The target is a type III pantothenate kinase from an FCB group bacterium, an enzyme of coenzyme A biosynthesis. The site spans a stretch of β-strand, a neighbouring helix and the loop between them, and the binder is a 64-residue miniprotein with two helices. All structures and effects on binding are computed from a model of the interface, and none is measured.

Target sequence: MKRLVLDIGNTKTAVGVFQNGELRDQWRITTLHWTTDDLWVILRTLLDPFRDCTPGSVAFATVVPQVRHSVVDLSRRYMGVDPVEVTTMTAGIRIEYDYPHELGADRLANAAGASKMGPLPAIVVDFGTATTFDVIGADGAYVGGAIAPGVGTAAAELFKKAEKLNPVDLEFPLKATGRSTAGAIRSGVLLGAVGAADYTIRRLRLEMEAEPVLWATGGWARGIADECESDLKVCPELTLIGIDEIGERYGDGK

Starting binder: ESKEEKKMKIVKRALPVFLIQVVLLIKQYKGADDDDDFEDAIEALIELFKDFKEDLKEELKEVE

The predicted pose of the binder on its target:
Amino acid sequence: MKRLVLDIGNTKTAVGVFQNGELRDQWRITTLHWTTDDLWVILRTLLDPFRDCTPGSVAFATVVPQVRHSVVDLSRRYMGVDPVEVTTMTAGIRIEYDYPHELGADRLANAAGASKMGPLPAIVVDFGTATTFDVIGADGAYVGGAIAPGVGTAAAELFKKAEKLNPVDLEFPLKATGRSTAGAIRSGVLLGAVGAADYTIRRLRLEMEAEPVLWATGGWARGIADECESDLKVCPELTLIGIDEIGERYGDGK
Amino acid sequence: ESKEEKKMKIVKRALPVFLIQVVLLIKQYKGADDDDDFEDAIEALIELFKDFKEDLKEELKEVE
């Protein structure tokens, strides 16, 4: 049985098709405020019916509440299934966060992904719209973490104020000393992100009883992880793996 | 499968979805009531095109 997996972020949506715990295909699209039918047109296009059987299962995580109903409705109406939404109730993860309802579905998915990939304990750094740090204990509990501005988000705000440059212009500088406003912004944002990741990981590790595996995911993961002193293992599909795992466990283990 | 065949497959998959998103974005702004929505629609379209271009570049770059 194939599972359709959606990771709906504020700027990007990742779409995956899993079979037997393996990612068979994936896409990344810009997040819009889709209606049921609009999102189905996109998904139908991606799921080329001549290549595969229609997935018999749907799992999703969203940080965009407006899209939740569209995913539920399309799953029922067009795919004939009840989807599994990643929540504190469905994740099957013990949560040590003080206010569990505040914990985003994407962070739960990252914890599930790290647990699936093993070993534990782990720290997941997701370099997306926000940069998040998630600490997963040796027993698989979600312990807590940190949230920082994402690299692209921080750069976009600084360029908007100074030069109105597009965040897609971000590249690691050849020299740390910027010789222009744009160069100084690139240097500060990118080198700062490396430094913040390394230092934050160091401080989190000091609170842990065993050495964690360090994961990096998100759009900026490769570039930043390559510059870090920390041994970050880059897994761009980690969040999708986590959503698939939650969908598998919740659907099977009811 | 050659590098060129893989790249063409990527483009053939991505372009129809992008065009659908363009149409859906225009449809979203058509439902709004007045003319200052035109400038908002143009800016949103520019961002969607930039986003698509960057996504496509990354996907084509990873054909190895």

At the start, binder helix 1 lays V17, I20 and L24 along the target helix, with Q21 reaching the target loop and K27 pairing with target D38. Binder helix 2 presents D51 and D55 to K12 and R28 on the target strands. Every mutation is in the binder, and each variant is made from and compared with the reference, the best design so far.

R13T + P16A + E58W gives a predicted gain. Binder R13 had paired with target D25 and contacted Q26 and W27, whereas the shorter threonine rests on target L46. The new tryptophan lies against target Q26 and R28, where glutamate only grazed R28. Binder A16 hardly reaches target T45, but replacing proline may steady helix 1. The contributions cannot be separated, and all three mutations enter the reference.

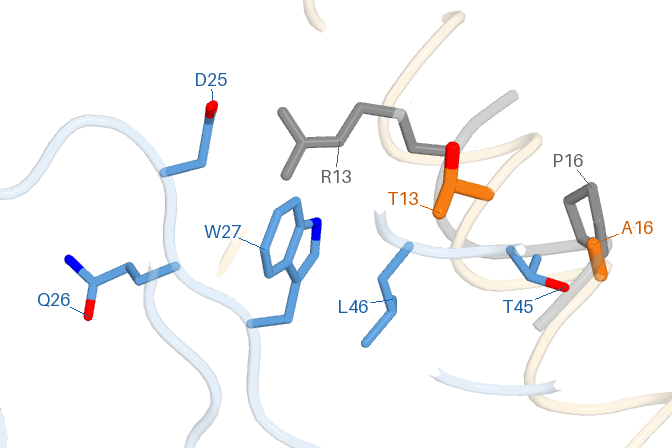
R13T and P16A near target D25, Q26, W27, T45 and L46, with old side chains in gray, new ones in orange and target residues in blue. Dashes in these pictures mark polar contacts in a single prediction; the text follows the consensus of the predictions, so the two can differ.

E1A + K9E + K27R leaves predicted binding about the same. Binder position 1 stays clear of the target, position 9 gives up a marginal contact with target D48, and arginine preserves the salt bridge from position 27 to target D38. With so little altered at the interface, the reference stands.

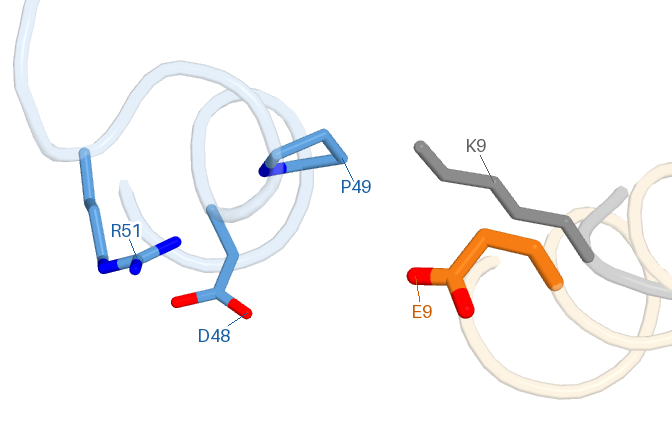
K9E with target D48, P49 and R51.

D55Q is less likely to bind, by the model. The aspartate formed salt bridges with target K12 and R28. Neutral glutamine instead touches target W27 and hydrogen-bonds to the R28 backbone, while binder L24 regains contact with target I42. These contacts apparently do not make up for removing a negative charge beside basic residues, and the mutation is dropped.

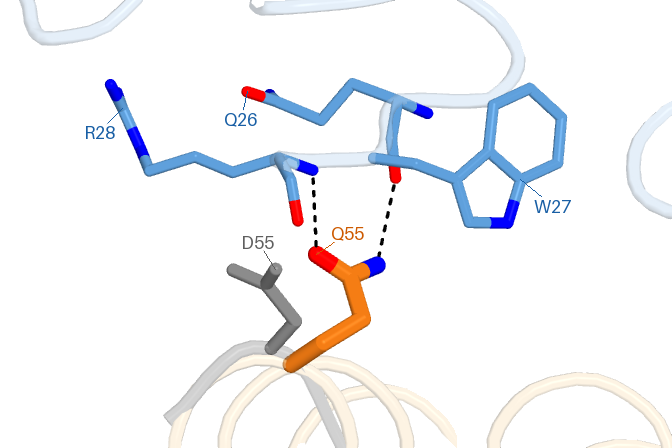
D55Q with target Q26, W27 and R28, the old binder laid onto the new pose.

K27R alone makes no appreciable difference to predicted binding. Either basic side chain pairs with target D38, which suggests that the charge matters more than the group carrying it. The reference keeps lysine.

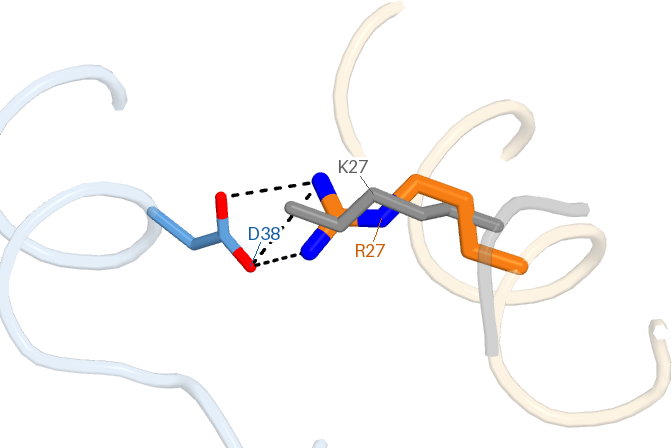
K27R with target D38.

With T13Q + E47Q + D55E, the model predicts a gain. Glutamine at binder position 13 keeps the contact with target L46 and adds hydrogen bonds to W27 and to the backbone of T45 and L46, a plausible benefit of a longer, amide-tipped side chain. Binder E55 remains acidic and against target R28, though here it bonds to the R28 backbone in place of the earlier salt bridges. Binder position 47 makes no lasting contact. The set becomes the reference.

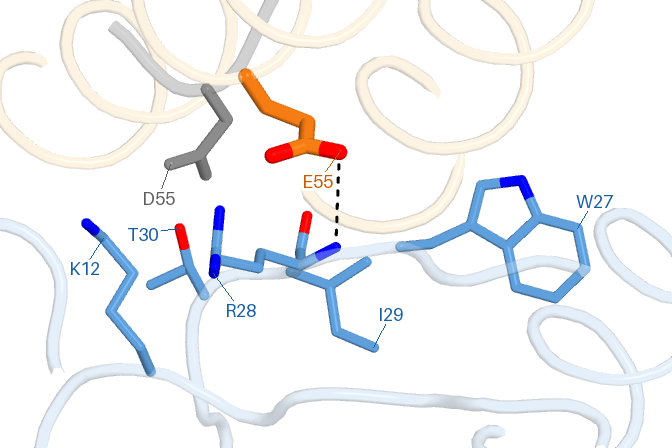
D55E with target K12, W27, R28, I29 and T30.

L25Q + D51Q + E55K brings a large predicted loss and is discarded. Binder L25 had only brushed target L32, but D51 engaged target K12 and T30, and E55 lay on target R28. The model cannot place the variant reliably, so its contacts are unknown. Neutralising one acid and reversing the charge of the other, opposite a basic patch, is a likely cause.

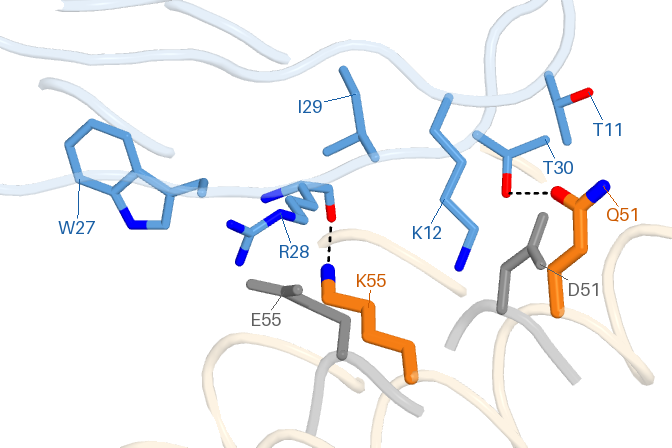
D51Q and E55K with target T11, K12, W27, R28, I29 and T30.

Q13L + V23A + W58Y is much less likely to bind, by the model. Leucine touches target T45 and L46 but cannot make the side-chain hydrogen bonds of glutamine. Tyrosine fails to hold the tryptophan's contact with target Q26 and R28, and binder V17 slips off target T45. Binder position 23 is off the interface in both forms. Weakened contacts on both helices may account for the result, and the reference is unchanged.

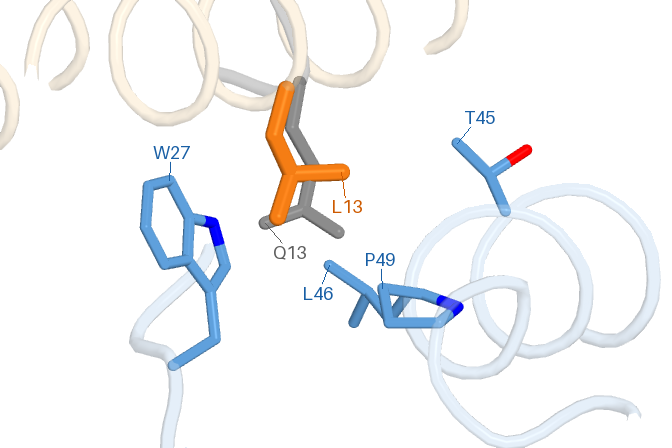
Q13L with target W27, T45, L46 and P49.

Q21Y on its own causes a large predicted loss. Locally, tyrosine resembles glutamine, hydrogen-bonding to target W34 and the T30 backbone and touching L32 and I42, and it also leans on T30. On helix 2, however, binder L48 leaves target T30, D51 no longer packs against target K12, and E55 loses its bond to the target R28 backbone. The bulky ring may prevent the two helices from seating together. Glutamine is retained.

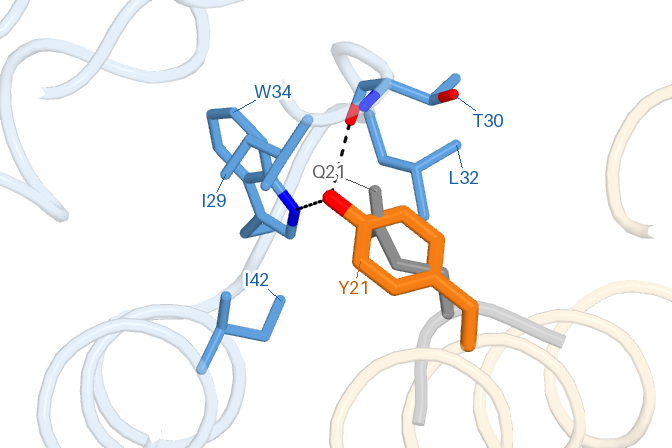
Q21Y with target I29, T30, L32, W34 and I42.

For K27R + Q28L + D51G, the predicted loss is also large. Binder R27 still pairs with target D38, while position 28 loses a faint contact with target L32. Glycine removes the salt bridge to target K12 and the hydrogen bond to T30, and the binder shifts on the target. Since K27R was neutral earlier and glycine also tends to destabilise helices, D51G is the leading suspect, though Q28L is not excluded. None is kept.

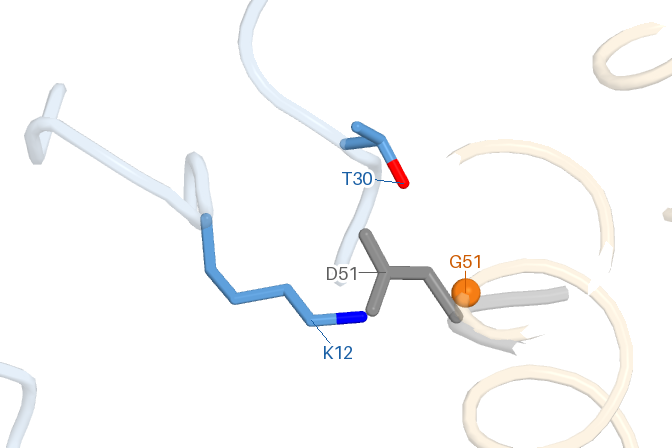
D51G with target K12 and T30.

Q21D makes binding far less likely in the model, which finds no dependable placement for the variant. Aspartate is shorter than glutamine, lacks its amide hydrogen-bond donor and would bring a charge close to the nonpolar target residues L32 and I42. With the tyrosine result, this suggests that binder position 21 is demanding in both size and chemistry, so it remains glutamine.

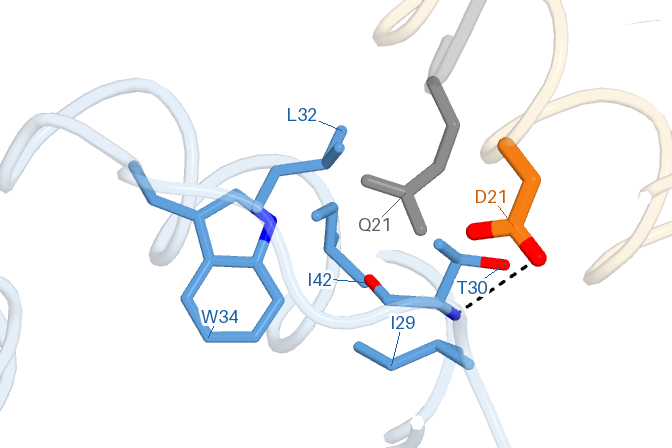
Q21D with target I29, T30, L32, W34 and I42.

L24T yields a predicted gain. Leucine lay against the charged target residue D38, whereas threonine contacts L32 in the target loop, and binder Q13 adds a contact with target T45. A smaller, partly polar side chain may suit this mixed surface and let helix 1 settle more closely. The variant becomes the reference.

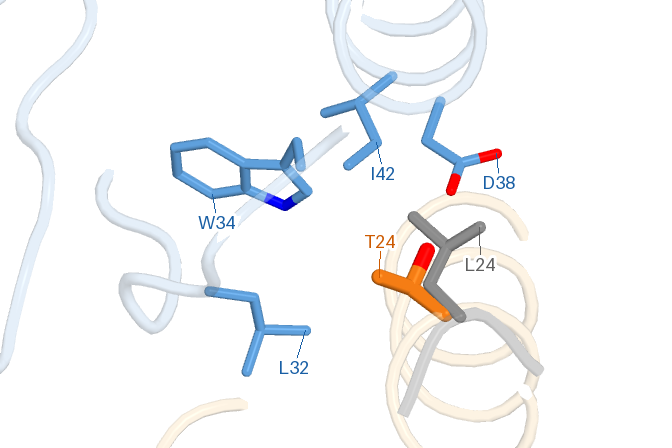
L24T with target L32, W34, D38 and I42.

T24F + K27F + E43Y produces a large predicted loss. Binder F24 spreads across target L32, H33, W34 and D38, but F27 gives up the salt bridge to D38 and finds no other partner. Binder Q21 loses its hydrogen bond to target W34, and binder Q28 loses one that it makes to the target H33 backbone in the reference. Binder position 43 stays off the interface. Broader nonpolar contact seems a poor exchange for these polar interactions, and the variant is set aside.

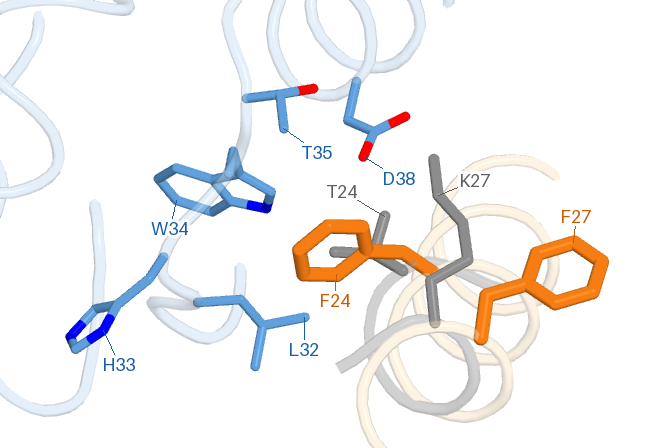
T24F and K27F with target L32, H33, W34, T35 and D38.

V17N + E43N + E55W is far less likely to bind, by the model, and is not adopted. No trustworthy pose emerges, so only the reference offers clues. There, binder V17 sits on target T45 and L46, a surface ill suited to asparagine. Binder E55 now has a salt bridge to target R28, which tryptophan cannot form, and E43 has no target partner. Either interface mutation could be responsible.

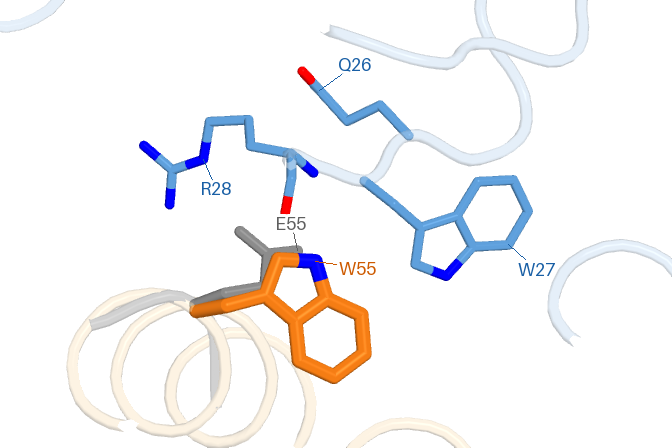
E55W with target Q26, W27 and R28, the variant laid onto the earlier design's pose.

I20L + L48V + E59Q results in a predicted gain. Binder L20 covers target V41 and I42 as isoleucine did, and V48 stays on target T30. Where binder E59 barely reached target W27, glutamine hydrogen-bonds to the target Q26 backbone. Binder L25 also comes to rest on target L32, while Q13 no longer packs against target T45. The new bond and adjusted packing may each help, and all three mutations are carried forward.

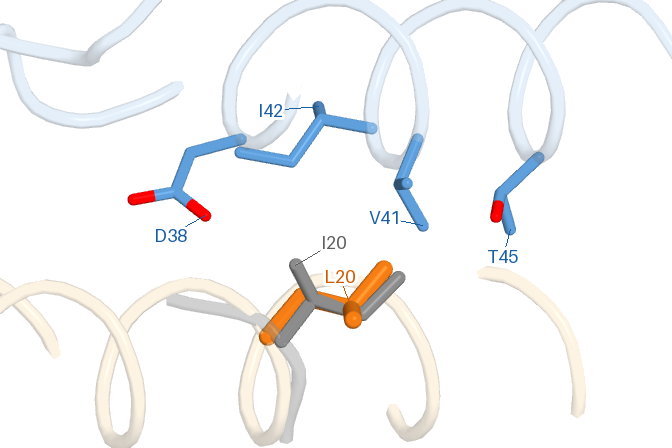
I20L with target D38, V41, I42 and T45.

D36A has no clear effect on predicted binding. Neither side chain at this helix 2 position engages the target, consistent with a charge that is dispensable for the interface. The reference stays as it is.

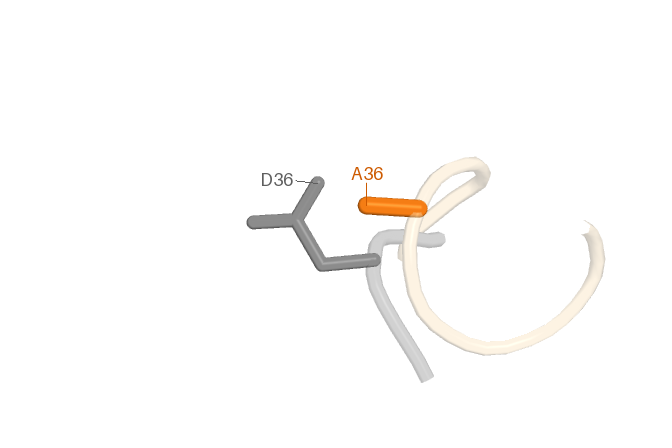
D36A, with no target residue close enough to be drawn.

V11I + D36A + A44L is about as likely to bind as the reference, by the model. Binder positions 11 and 36 remain out of contact. Binder L44 reaches target L32, which alanine did not, but helix 1 already covers that residue and further packing may add little. The mutations are not retained.

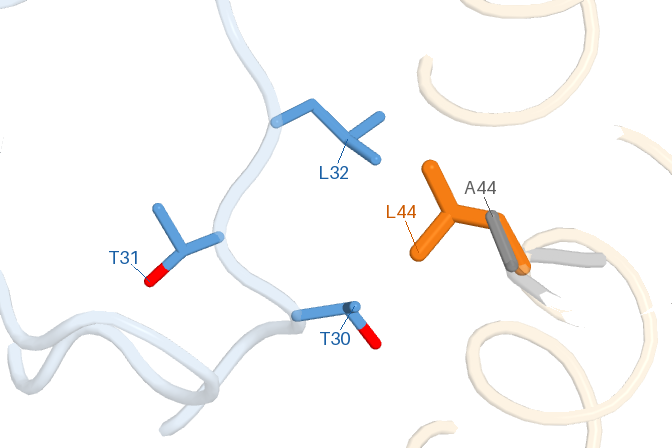
A44L with target T30, T31 and L32.

K9Y + A14Q + F52Y leaves predicted binding essentially level. From positions that had no steady contact, binder Y9 hydrogen-bonds to target D48 and Q14 skims target W27 and L46. Binder Q13 regains packing on target T45, and position 52 stays off the interface. The contacts do not explain why these additions bring no benefit, and the reference is kept.

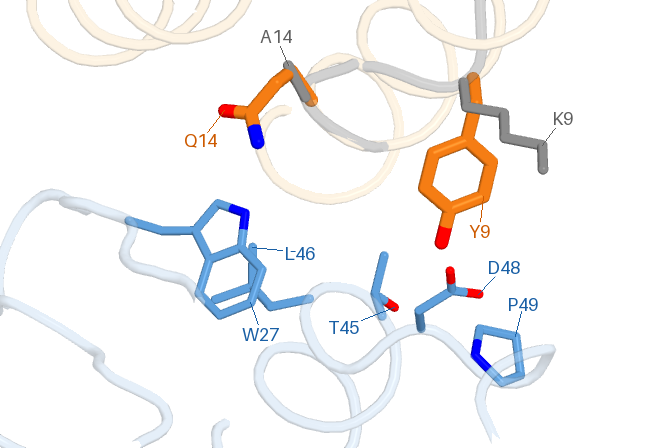
K9Y and A14Q with target W27, T45, L46, D48 and P49.

The best design overall is the reference established by I20L + L48V + E59Q. Relative to the start it carries R13Q + P16A + I20L + L24T + E47Q + L48V + D55E + E58W + E59Q, a large predicted gain with a confidently modelled interface.

Final binder: ESKEEKKMKIVKQALAVFLLQVVTLIKQYKGADDDDDFEDAIEALIQVFKDFKEELKWQLKEVE

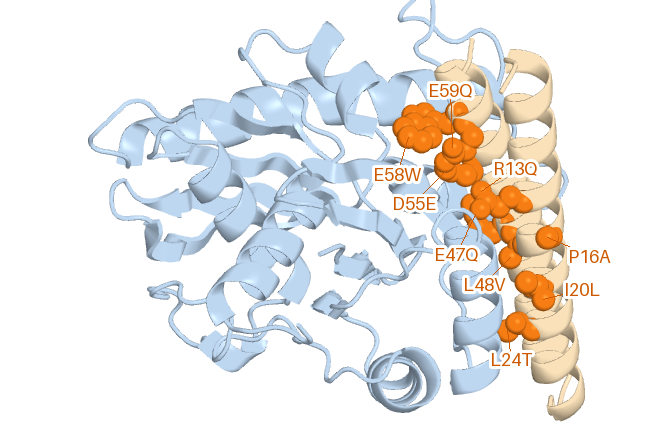
The whole final complex, with the target in pale blue, the binder in pale orange and side chains that differ from the start as orange spheres.

On binder helix 1, the predictions favor aliphatic side chains at positions 17 and 20 over target V41, I42, T45 and L46, framed by polar contacts. Glutamine at 13 bonds to target W27 and the backbone at the helix end, and glutamine at 21 links the target T30 backbone with W34. Toward the target loop, they favor a small threonine at 24, accompanied by binder L25 and Q28, and lysine or arginine at 27 opposite target D38.

On binder helix 2, they favor acids at positions 51 and 55 facing target K12 and R28, with binder E54 also pairing with K12 in the final model. Valine at 48 rests on target T30, while tryptophan at 58 and glutamine at 59 extend the interface to target Q26, although these three were only introduced in combinations.

The clearest changes to avoid are an aromatic ring or a short acid at binder position 21 and loss of the charge at 55. Removing the acid at 51, making 13 nonpolar or 17 polar, replacing W58, and placing aromatics at 24 and 27 all accompany large predicted losses, but only alongside other mutations. Extra contacts at the rim, from positions 9, 14 or 44, bring no evident predicted gain.